# Shaping a minibinder for phosphoribosylglycinamide formyltransferase

The starting design is a 64-residue, three-helix minibinder that lays its third helix across strands of the target, phosphoribosylglycinamide formyltransferase. All structures and outcomes here come from computation, not from experiment.

Target sequence: MALHRLRKTCLALPEAEERTTWDAPTFRIRDKIFAMAPGREGPAVWVKAPRGSQAVLIAAAPERFFAPPYVGPKGWVGIRLNAATDWDEVAALVRRSYRLVAPRRLAALVPEEDVSSGRG

Starting binder: QSLSERAEQQMEYLIAELRRRREAGDVDPRVDRRLFRRLEGYARFLMRRGNEDAVENLLLLMPQ

Predicted structure:
């Protein structure tokens, strides 16, 4: 169930492609992963976050956010997905990850919803 | 094939082996530590050459 919504969210981004590797759907821009659904760990998505954001998200809601294995030290954050998931929040975090990973020209097509106000 | 491409292929091979072992229930920490140290070596090599995106992709795909 969650995977269907995740696909719609991720594939709406410019030039985003899905590639399943070892039974894990990965969402990529120019072959760089910006979101991944782990294959066997239950419903979650892993996204890249800027420095400091992982710690804040986990501290604020440890039942929803976690540090994924191996890439947690690099600032990636895991988001647990369930029937109560706030998909506006997931979409914002996916877009933020895309902006961190994508070439600058493509990232510019995806505005940051929360931080672009007041910049004209 | 460049040295970076060969290092990426070696990382892919090692990740596949770690995944196969996990699926098979093989729980030998000596074997796993050796595979992980080899992975770390290739990852460090790629990072020094500026191939950070390739390393990050492969680390995301490590067995859980």
């Amino acid at each position: 169930m969650a995977l269907h919504r995740l696909r719609k969210t991720c594939l709406a981004l410019p030039e985003a492609e899905e590639r399943t590797t070892w039974d894990a759907p990965t969402f990529r821009i120019r072959d760089k992963i910006f979101a991944m659904a782990p294959g066997r760990e239950g419903p979650a998505v892993w996204v890249k976050a800027p420095r400091g954001s992982q710690a804040v998200l986990i501290a604020a809601a440890p039942e929803r956010f976690f540090a994924p294995p191996y890439v947690g030290p690099k600032g990636w954050v895991g988001i647990r997905l369930n029937a109560a998931t706030d998909w506006d929040e997931v979409a914002a975090l996916v877009r933020r990850s895309y902006r961190l990973v994508a070439p600058r020209r493509l990232a510019a097509l995806v505005p940051e919803e929360d931080v672009s106000s007041g910049r004209g | 094939q460049s040295l970076s491409e060969r290092a990426e292929q070696q990382m892919e091979y090692l990740i596949a082996e770690l995944r196969r072992r996990r699926e098979a229930g093989d729980v030998d920490p000596r074997v796993d530590r050796r595979l992980f140290r080899r992975l770390e070596g290739y990852a460090r090599f790629l990072m020094r050459r500026g191939n950070e995106d390739a390393v990050e992709n492969l680390l995301l795909l490590m067995p859980q």

On that helix, Leu60 nestles among the target's Ile33, Trp46, Val71 and Trp76, while Asp53, Glu56 and Asn57 make polar contacts. The first helix leans on target Trp22 and the second meets target Tyr70. Each design below makes swaps in the reference, the best binder so far, and is compared with it.

## 1. Glu56Leu

What happens when leucine replaces a glutamate on the third helix?

Prediction: Glu56Leu weakens the modelled interaction. Glutamate forms a salt bridge with target Lys48 and a hydrogen bond with target Trp76. Leucine can make neither, and settles against the target's Ile33, Met36, Val71 and Trp76. The binder shifts, gaining second-helix contact with target Tyr70 and losing some first-helix contact with target Trp22. The new packing apparently cannot repay these losses.

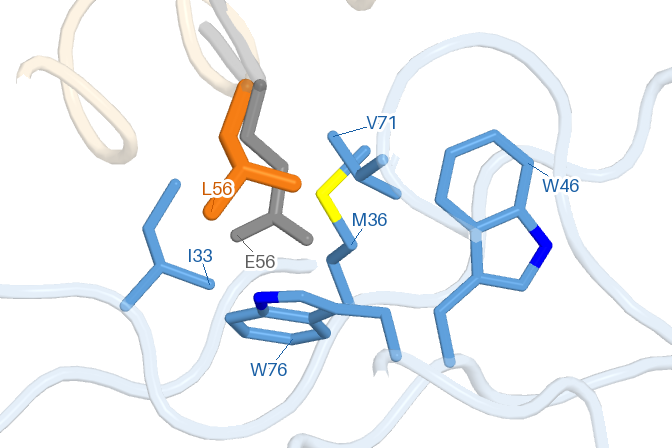
Glu56Leu near target Ile33, Met36, Val71 and Trp76, with the old binder laid onto the new pose, the old side chain gray, the new one orange and target residues blue. Here and below, any dashes link polar atoms that lie close in one sampled model; the description keeps to bonds found in a majority of the models.

## 2. Ile15Phe

How does an aromatic ring fare at position 15?

Prediction: With Ile15Phe, the modelled interaction gets much weaker. The first-helix isoleucine rests against target Trp22, whereas the variant cannot be placed reliably. The larger, rigid ring may fit poorly beside the tryptophan.

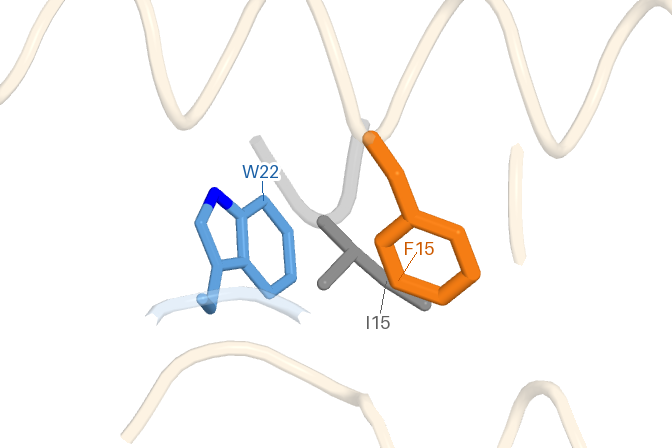
Ile15Phe beside target Trp22.

## 3. Glu23His/Glu56Met

What follows from exchanging two glutamates at once?

Prediction: Glu23His/Glu56Met greatly weakens the modelled interaction. In the reference, Glu23 on the first helix pairs with target Arg40, and Glu56 with target Lys48. The variant has no dependable docking arrangement. Removing both negative charges is a plausible cause, though this design cannot apportion the effect.

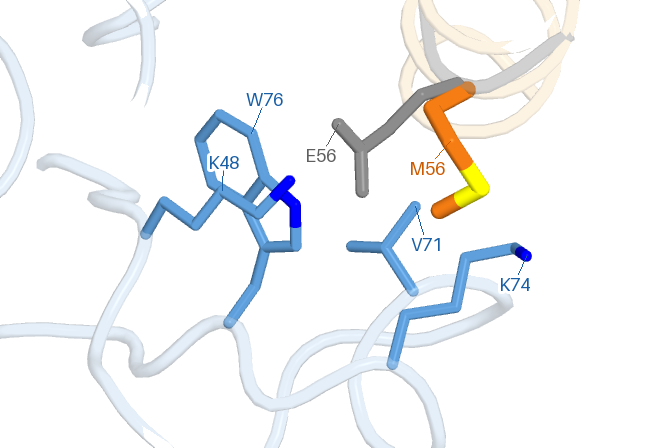
Glu56Met, overlaid on the reference pose, with target Lys48, Val71, Lys74 and Trp76.

## 4. Asn57Glu

What does a negative charge do at position 57?

Prediction: The modelled interaction becomes far weaker with Asn57Glu. From the third helix, asparagine hydrogen-bonds to the backbone of target Asp31 and Ile33. Glutamate's side chain cannot donate a hydrogen bond and might be repelled by that aspartate, but no trustworthy pose emerges to confirm this.

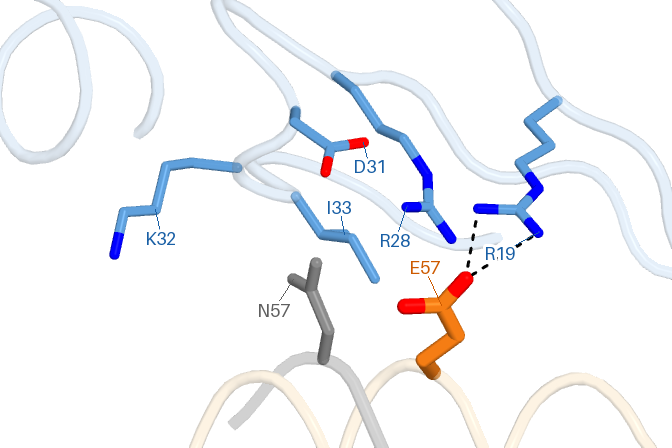
Asn57Glu with target Arg19, Arg28, Asp31, Lys32 and Ile33.

## 5. Leu59Ala/Pro63Leu

What if one side chain shrinks and another grows near the binder's end?

Prediction: Leu59Ala/Pro63Leu leaves the modelled interaction much weaker. Leu59 on the third helix only grazes the target's Tyr70, Val71 and Lys74, and Pro63 in the tail just brushes the same tyrosine. Such light contacts do not explain why the variant's placement becomes uncertain. Either swap might alter the binder's own shape.

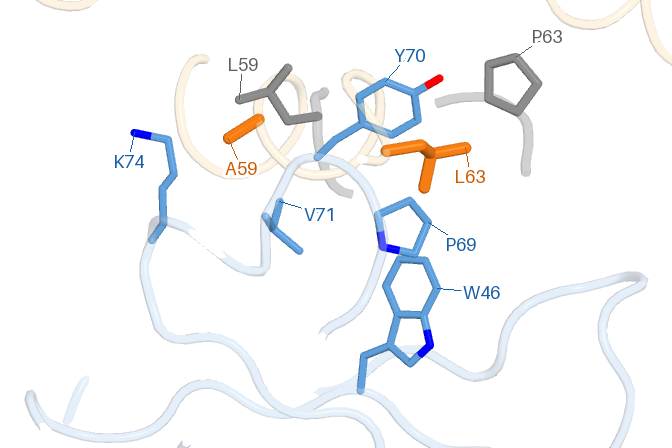
Leu59Ala/Pro63Leu, overlaid on the reference pose, near target Trp46, Pro69, Tyr70, Val71 and Lys74.

## 6. Phe36His

How does a polar ring compare with a nonpolar one on the second helix?

Prediction: Phe36His strengthens the modelled interaction and becomes the reference. Phenylalanine lies against target Tyr70, while histidine makes a hydrogen bond to it. Tyrosine offers a hydroxyl as well as a ring, so a partner with ring nitrogens may suit it better here.

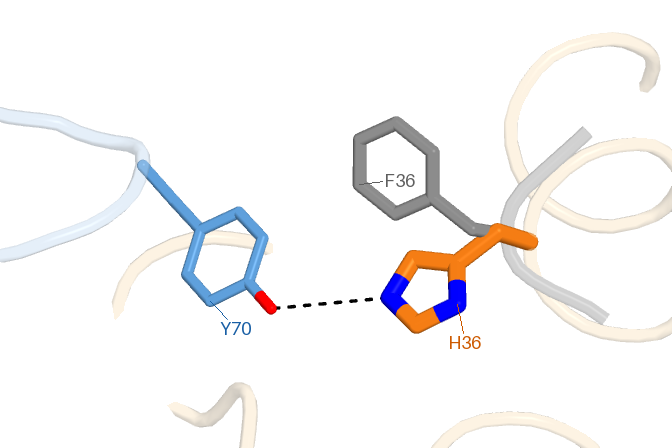
Phe36His beside target Tyr70.

## 7. Leu60Trp

What comes of a larger side chain in the middle of the interface?

Prediction: Leu60Trp sharply weakens the modelled interaction. Leucine is surrounded by the target's Ile33, Met36, Trp46, Val71 and Trp76, and with tryptophan the binder finds no convincing position. This hydrophobic pocket probably lacks room for a double ring.

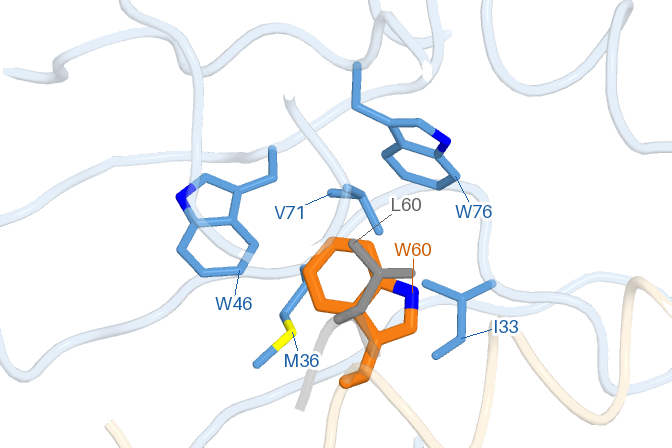
Leu60Trp among target Ile33, Met36, Trp46, Val71 and Trp76.

## 8. Asp53Trp

How does tryptophan fare earlier in the third helix?

Prediction: Asp53Trp makes the modelled interaction far weaker. Aspartate lies along target Lys32 and forms a salt bridge with it. Tryptophan removes the charge and adds bulk, either of which could explain why the variant lacks a reliable pose.

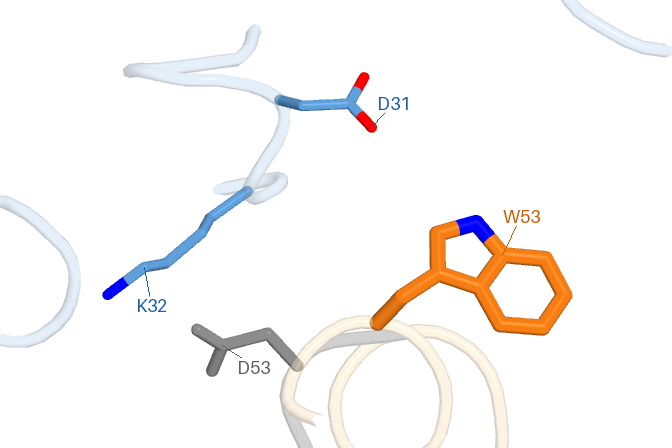
Asp53Trp, overlaid on the reference pose, by target Asp31 and Lys32.

## 9. Pro63Tyr

What happens when the tail's proline alone is replaced?

Prediction: Under Pro63Tyr, the modelled interaction weakens greatly. Proline has only glancing contact with target Tyr70, yet the variant cannot be docked with confidence. Both designs that replace this proline fare badly, suggesting that its restricted backbone helps set the tail's shape.

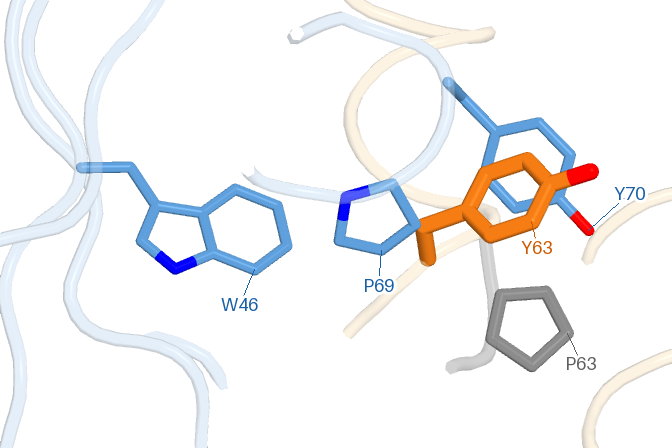
Pro63Tyr, overlaid on the reference pose, near target Trp46, Pro69 and Tyr70.

## 10. Gln64Phe

Does an aromatic last residue make a difference?

Prediction: Gln64Phe leaves the modelled interaction about the same and is not kept. Glutamine touches the target's Trp46 and Pro69, and phenylalanine also reaches target Pro38 and Glu41. Extra contact may be worth little at a chain end, which is often mobile.

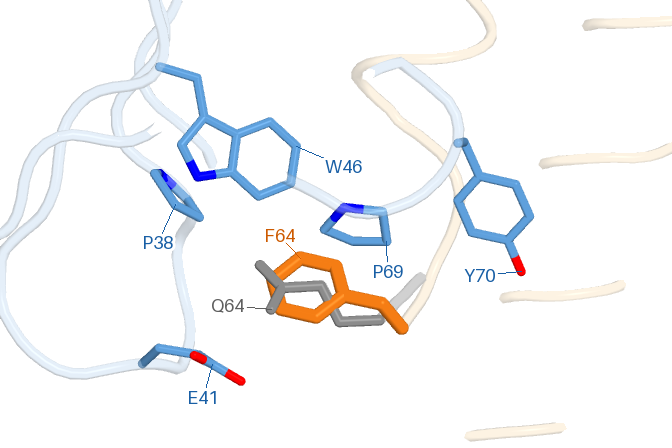
Gln64Phe with target Pro38, Glu41, Trp46, Pro69 and Tyr70.

## 11. Arg19His

What does histidine do in place of a first-helix arginine?

Prediction: The modelled interaction gets stronger with Arg19His, which joins Phe36His in the reference. Both side chains rest on target Trp22, so the contacts alone do not explain the gain. A compact ring may settle against tryptophan with less loss of freedom than a long, flexible arginine.

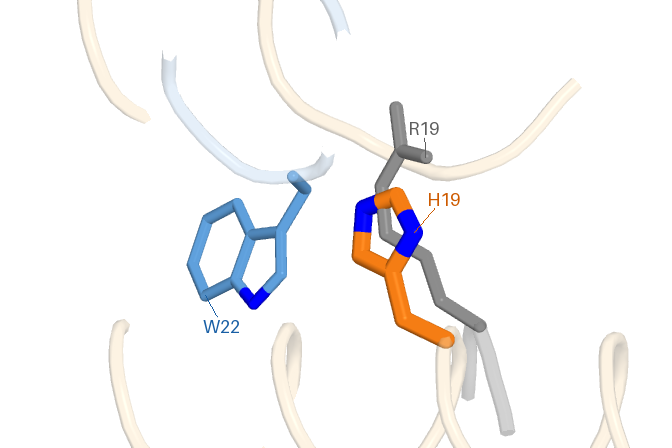
Arg19His beside target Trp22.

## 12. Glu56Met

How does methionine at position 56 behave on its own?

Prediction: Glu56Met gives a much weaker modelled interaction. The salt bridge to target Lys48 and hydrogen bond to target Trp76 disappear, and the binder moves, bringing methionine against the target's Ala24, Met36, Pro38 and Trp46. Binder Ala16 also leaves target Trp22. Since leucine here shifts the pose too, glutamate's polar contacts probably hold the helix in register.

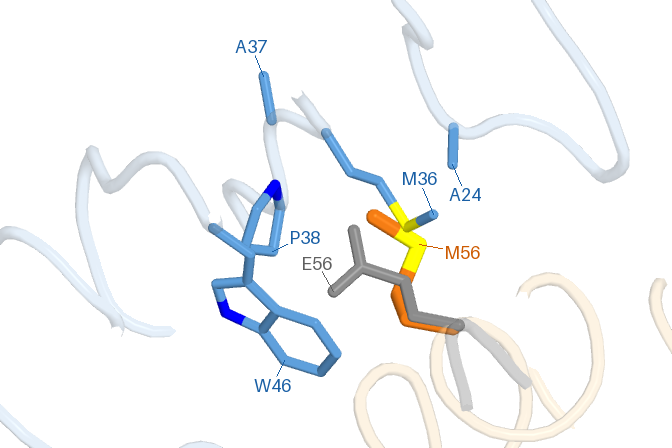
Glu56Met near target Ala24, Met36, Pro38 and Trp46, with the old binder laid onto the new pose.

## 13. His19Phe/Leu60Ile

What results from exchanging one ring for another and leucine for its isomer?

Prediction: His19Phe/Leu60Ile weakens the modelled interaction by a wide margin. Phenylalanine still meets target Trp22, and isoleucine keeps leucine's pocket partners while adding target Met36. Binder Leu59 loses target Lys74, but the contacts hardly explain so large a drop. The less polar ring or isoleucine's branching near the backbone could be responsible, and neither is tested alone.

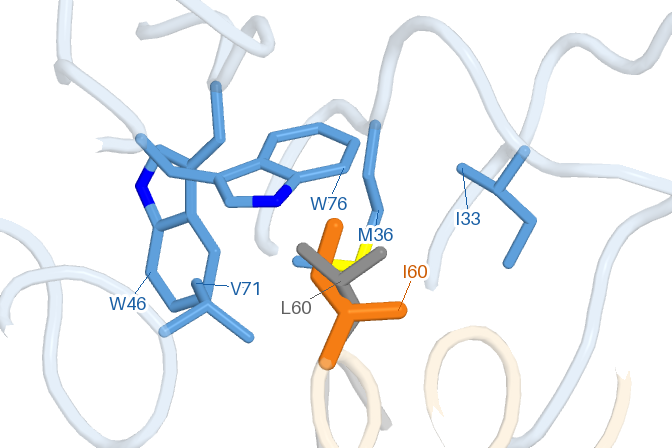
Leu60Ile among target Ile33, Met36, Trp46, Val71 and Trp76.

## 14. Met62Ser

What if a small polar residue follows the third helix?

Prediction: The modelled interaction is weaker with Met62Ser. Both residues touch target Tyr70, but serine offers the ring much less nonpolar surface, a likely cause. Nearby contacts also rearrange: binder Leu59 leaves target Lys74, and binder Gln64 trades target Trp46 for Pro69.

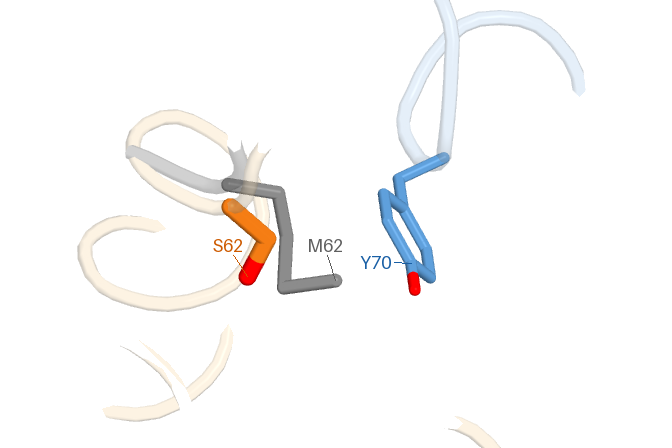
Met62Ser beside target Tyr70.

## 15. Asn57Gln/Gln64Pro

How do a longer amide and a terminal proline fare together?

Prediction: Asn57Gln/Gln64Pro makes the modelled interaction stronger, and both swaps enter the reference. Gln57 keeps the hydrogen bond to the backbone of target Ile33, gives up the one to target Asp31 and now lies against target Lys32. Pro64 drops contact with the target's Arg40 and Trp46 and merely skims its Glu41. The amide's longer reach or a stiffer tail may help, but their effects cannot be separated.

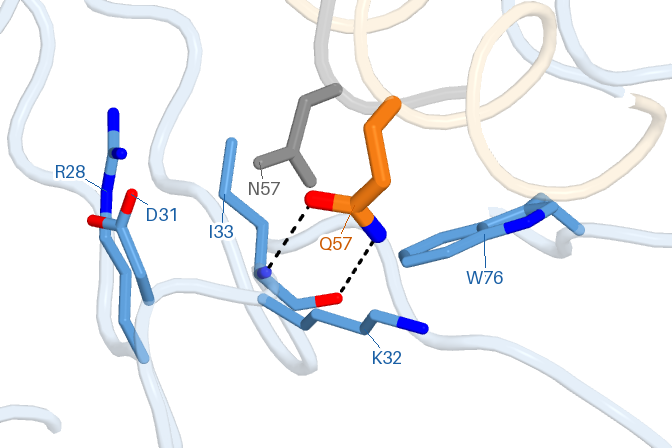
Asn57Gln with target Arg28, Asp31, Lys32, Ile33 and Trp76.

## 16. Glu40Ala

Does trimming a second-helix glutamate matter?

Prediction: With Glu40Ala, the modelled interaction is essentially unchanged, and the reference stays. Neither side chain makes lasting contact with the target, so there appears to be little to gain or lose.

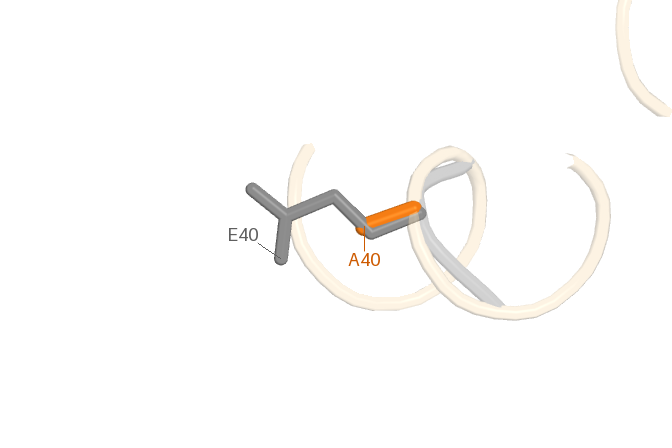
Glu40Ala, with no target residue close enough to draw.

## 17. Gln1Met

What is the effect of a nonpolar first residue?

Prediction: The modelled interaction holds roughly steady with Gln1Met, which is not carried forward. Neither glutamine nor methionine consistently reaches the target from this end of the chain.

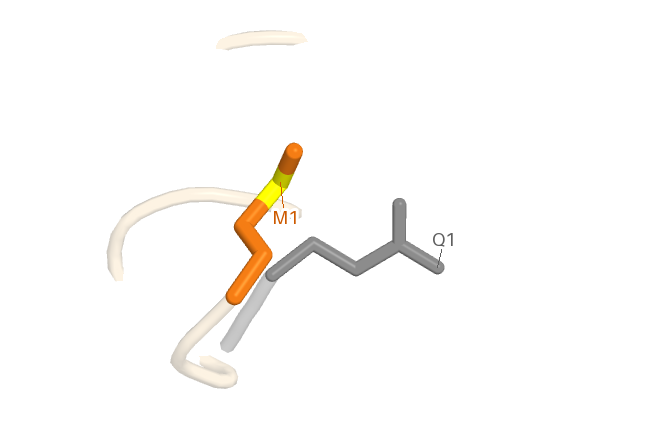
Gln1Met, with no target residue within drawing distance.

## What does this target want from a binder?

The best design carries Arg19His/Phe36His/Asn57Gln/Gln64Pro. Its modelled interaction is far stronger than the starting design's, and its interface is predicted with confidence.

Final binder: QSLSERAEQQMEYLIAELHRRREAGDVDPRVDRRLHRRLEGYARFLMRRGNEDAVEQLLLLMPP

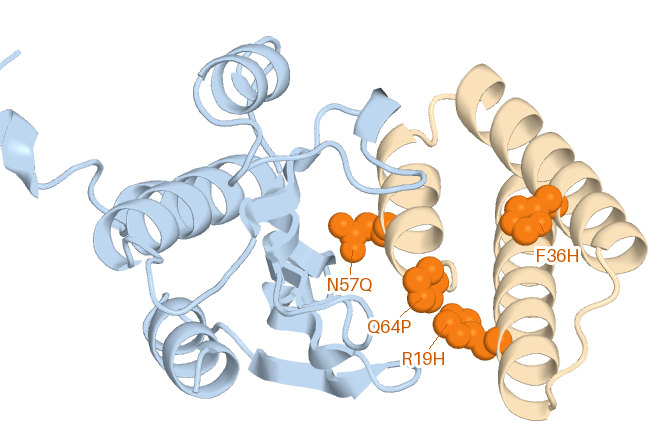
The whole final complex, with the target pale blue, the binder pale orange and side chains that differ from the start as orange spheres.

The predictions favor a third helix that combines a fitted hydrophobic center with polar anchors. Binder Leu60 sits among target Ile33, Val71 and Trp76, flanked by binder Leu59 and Leu61. Position 56 does best as glutamate, engaging target Lys48 and Trp76, and position 57 as a neutral amide that bonds to the backbone of target Ile33.

Around this center, they favor histidine at 19 against target Trp22, histidine at 36 hydrogen-bonded to target Tyr70, and methionine at 62 against the same tyrosine. The binder's Pro63 appears worth keeping despite its slight contact.

They disfavor bulky aromatic replacements at binder positions 15, 53, 60 and 63, nonpolar residues at 56, glutamate at 57 and serine at 62. Simply touching more of the target does not ensure a stronger modelled interaction.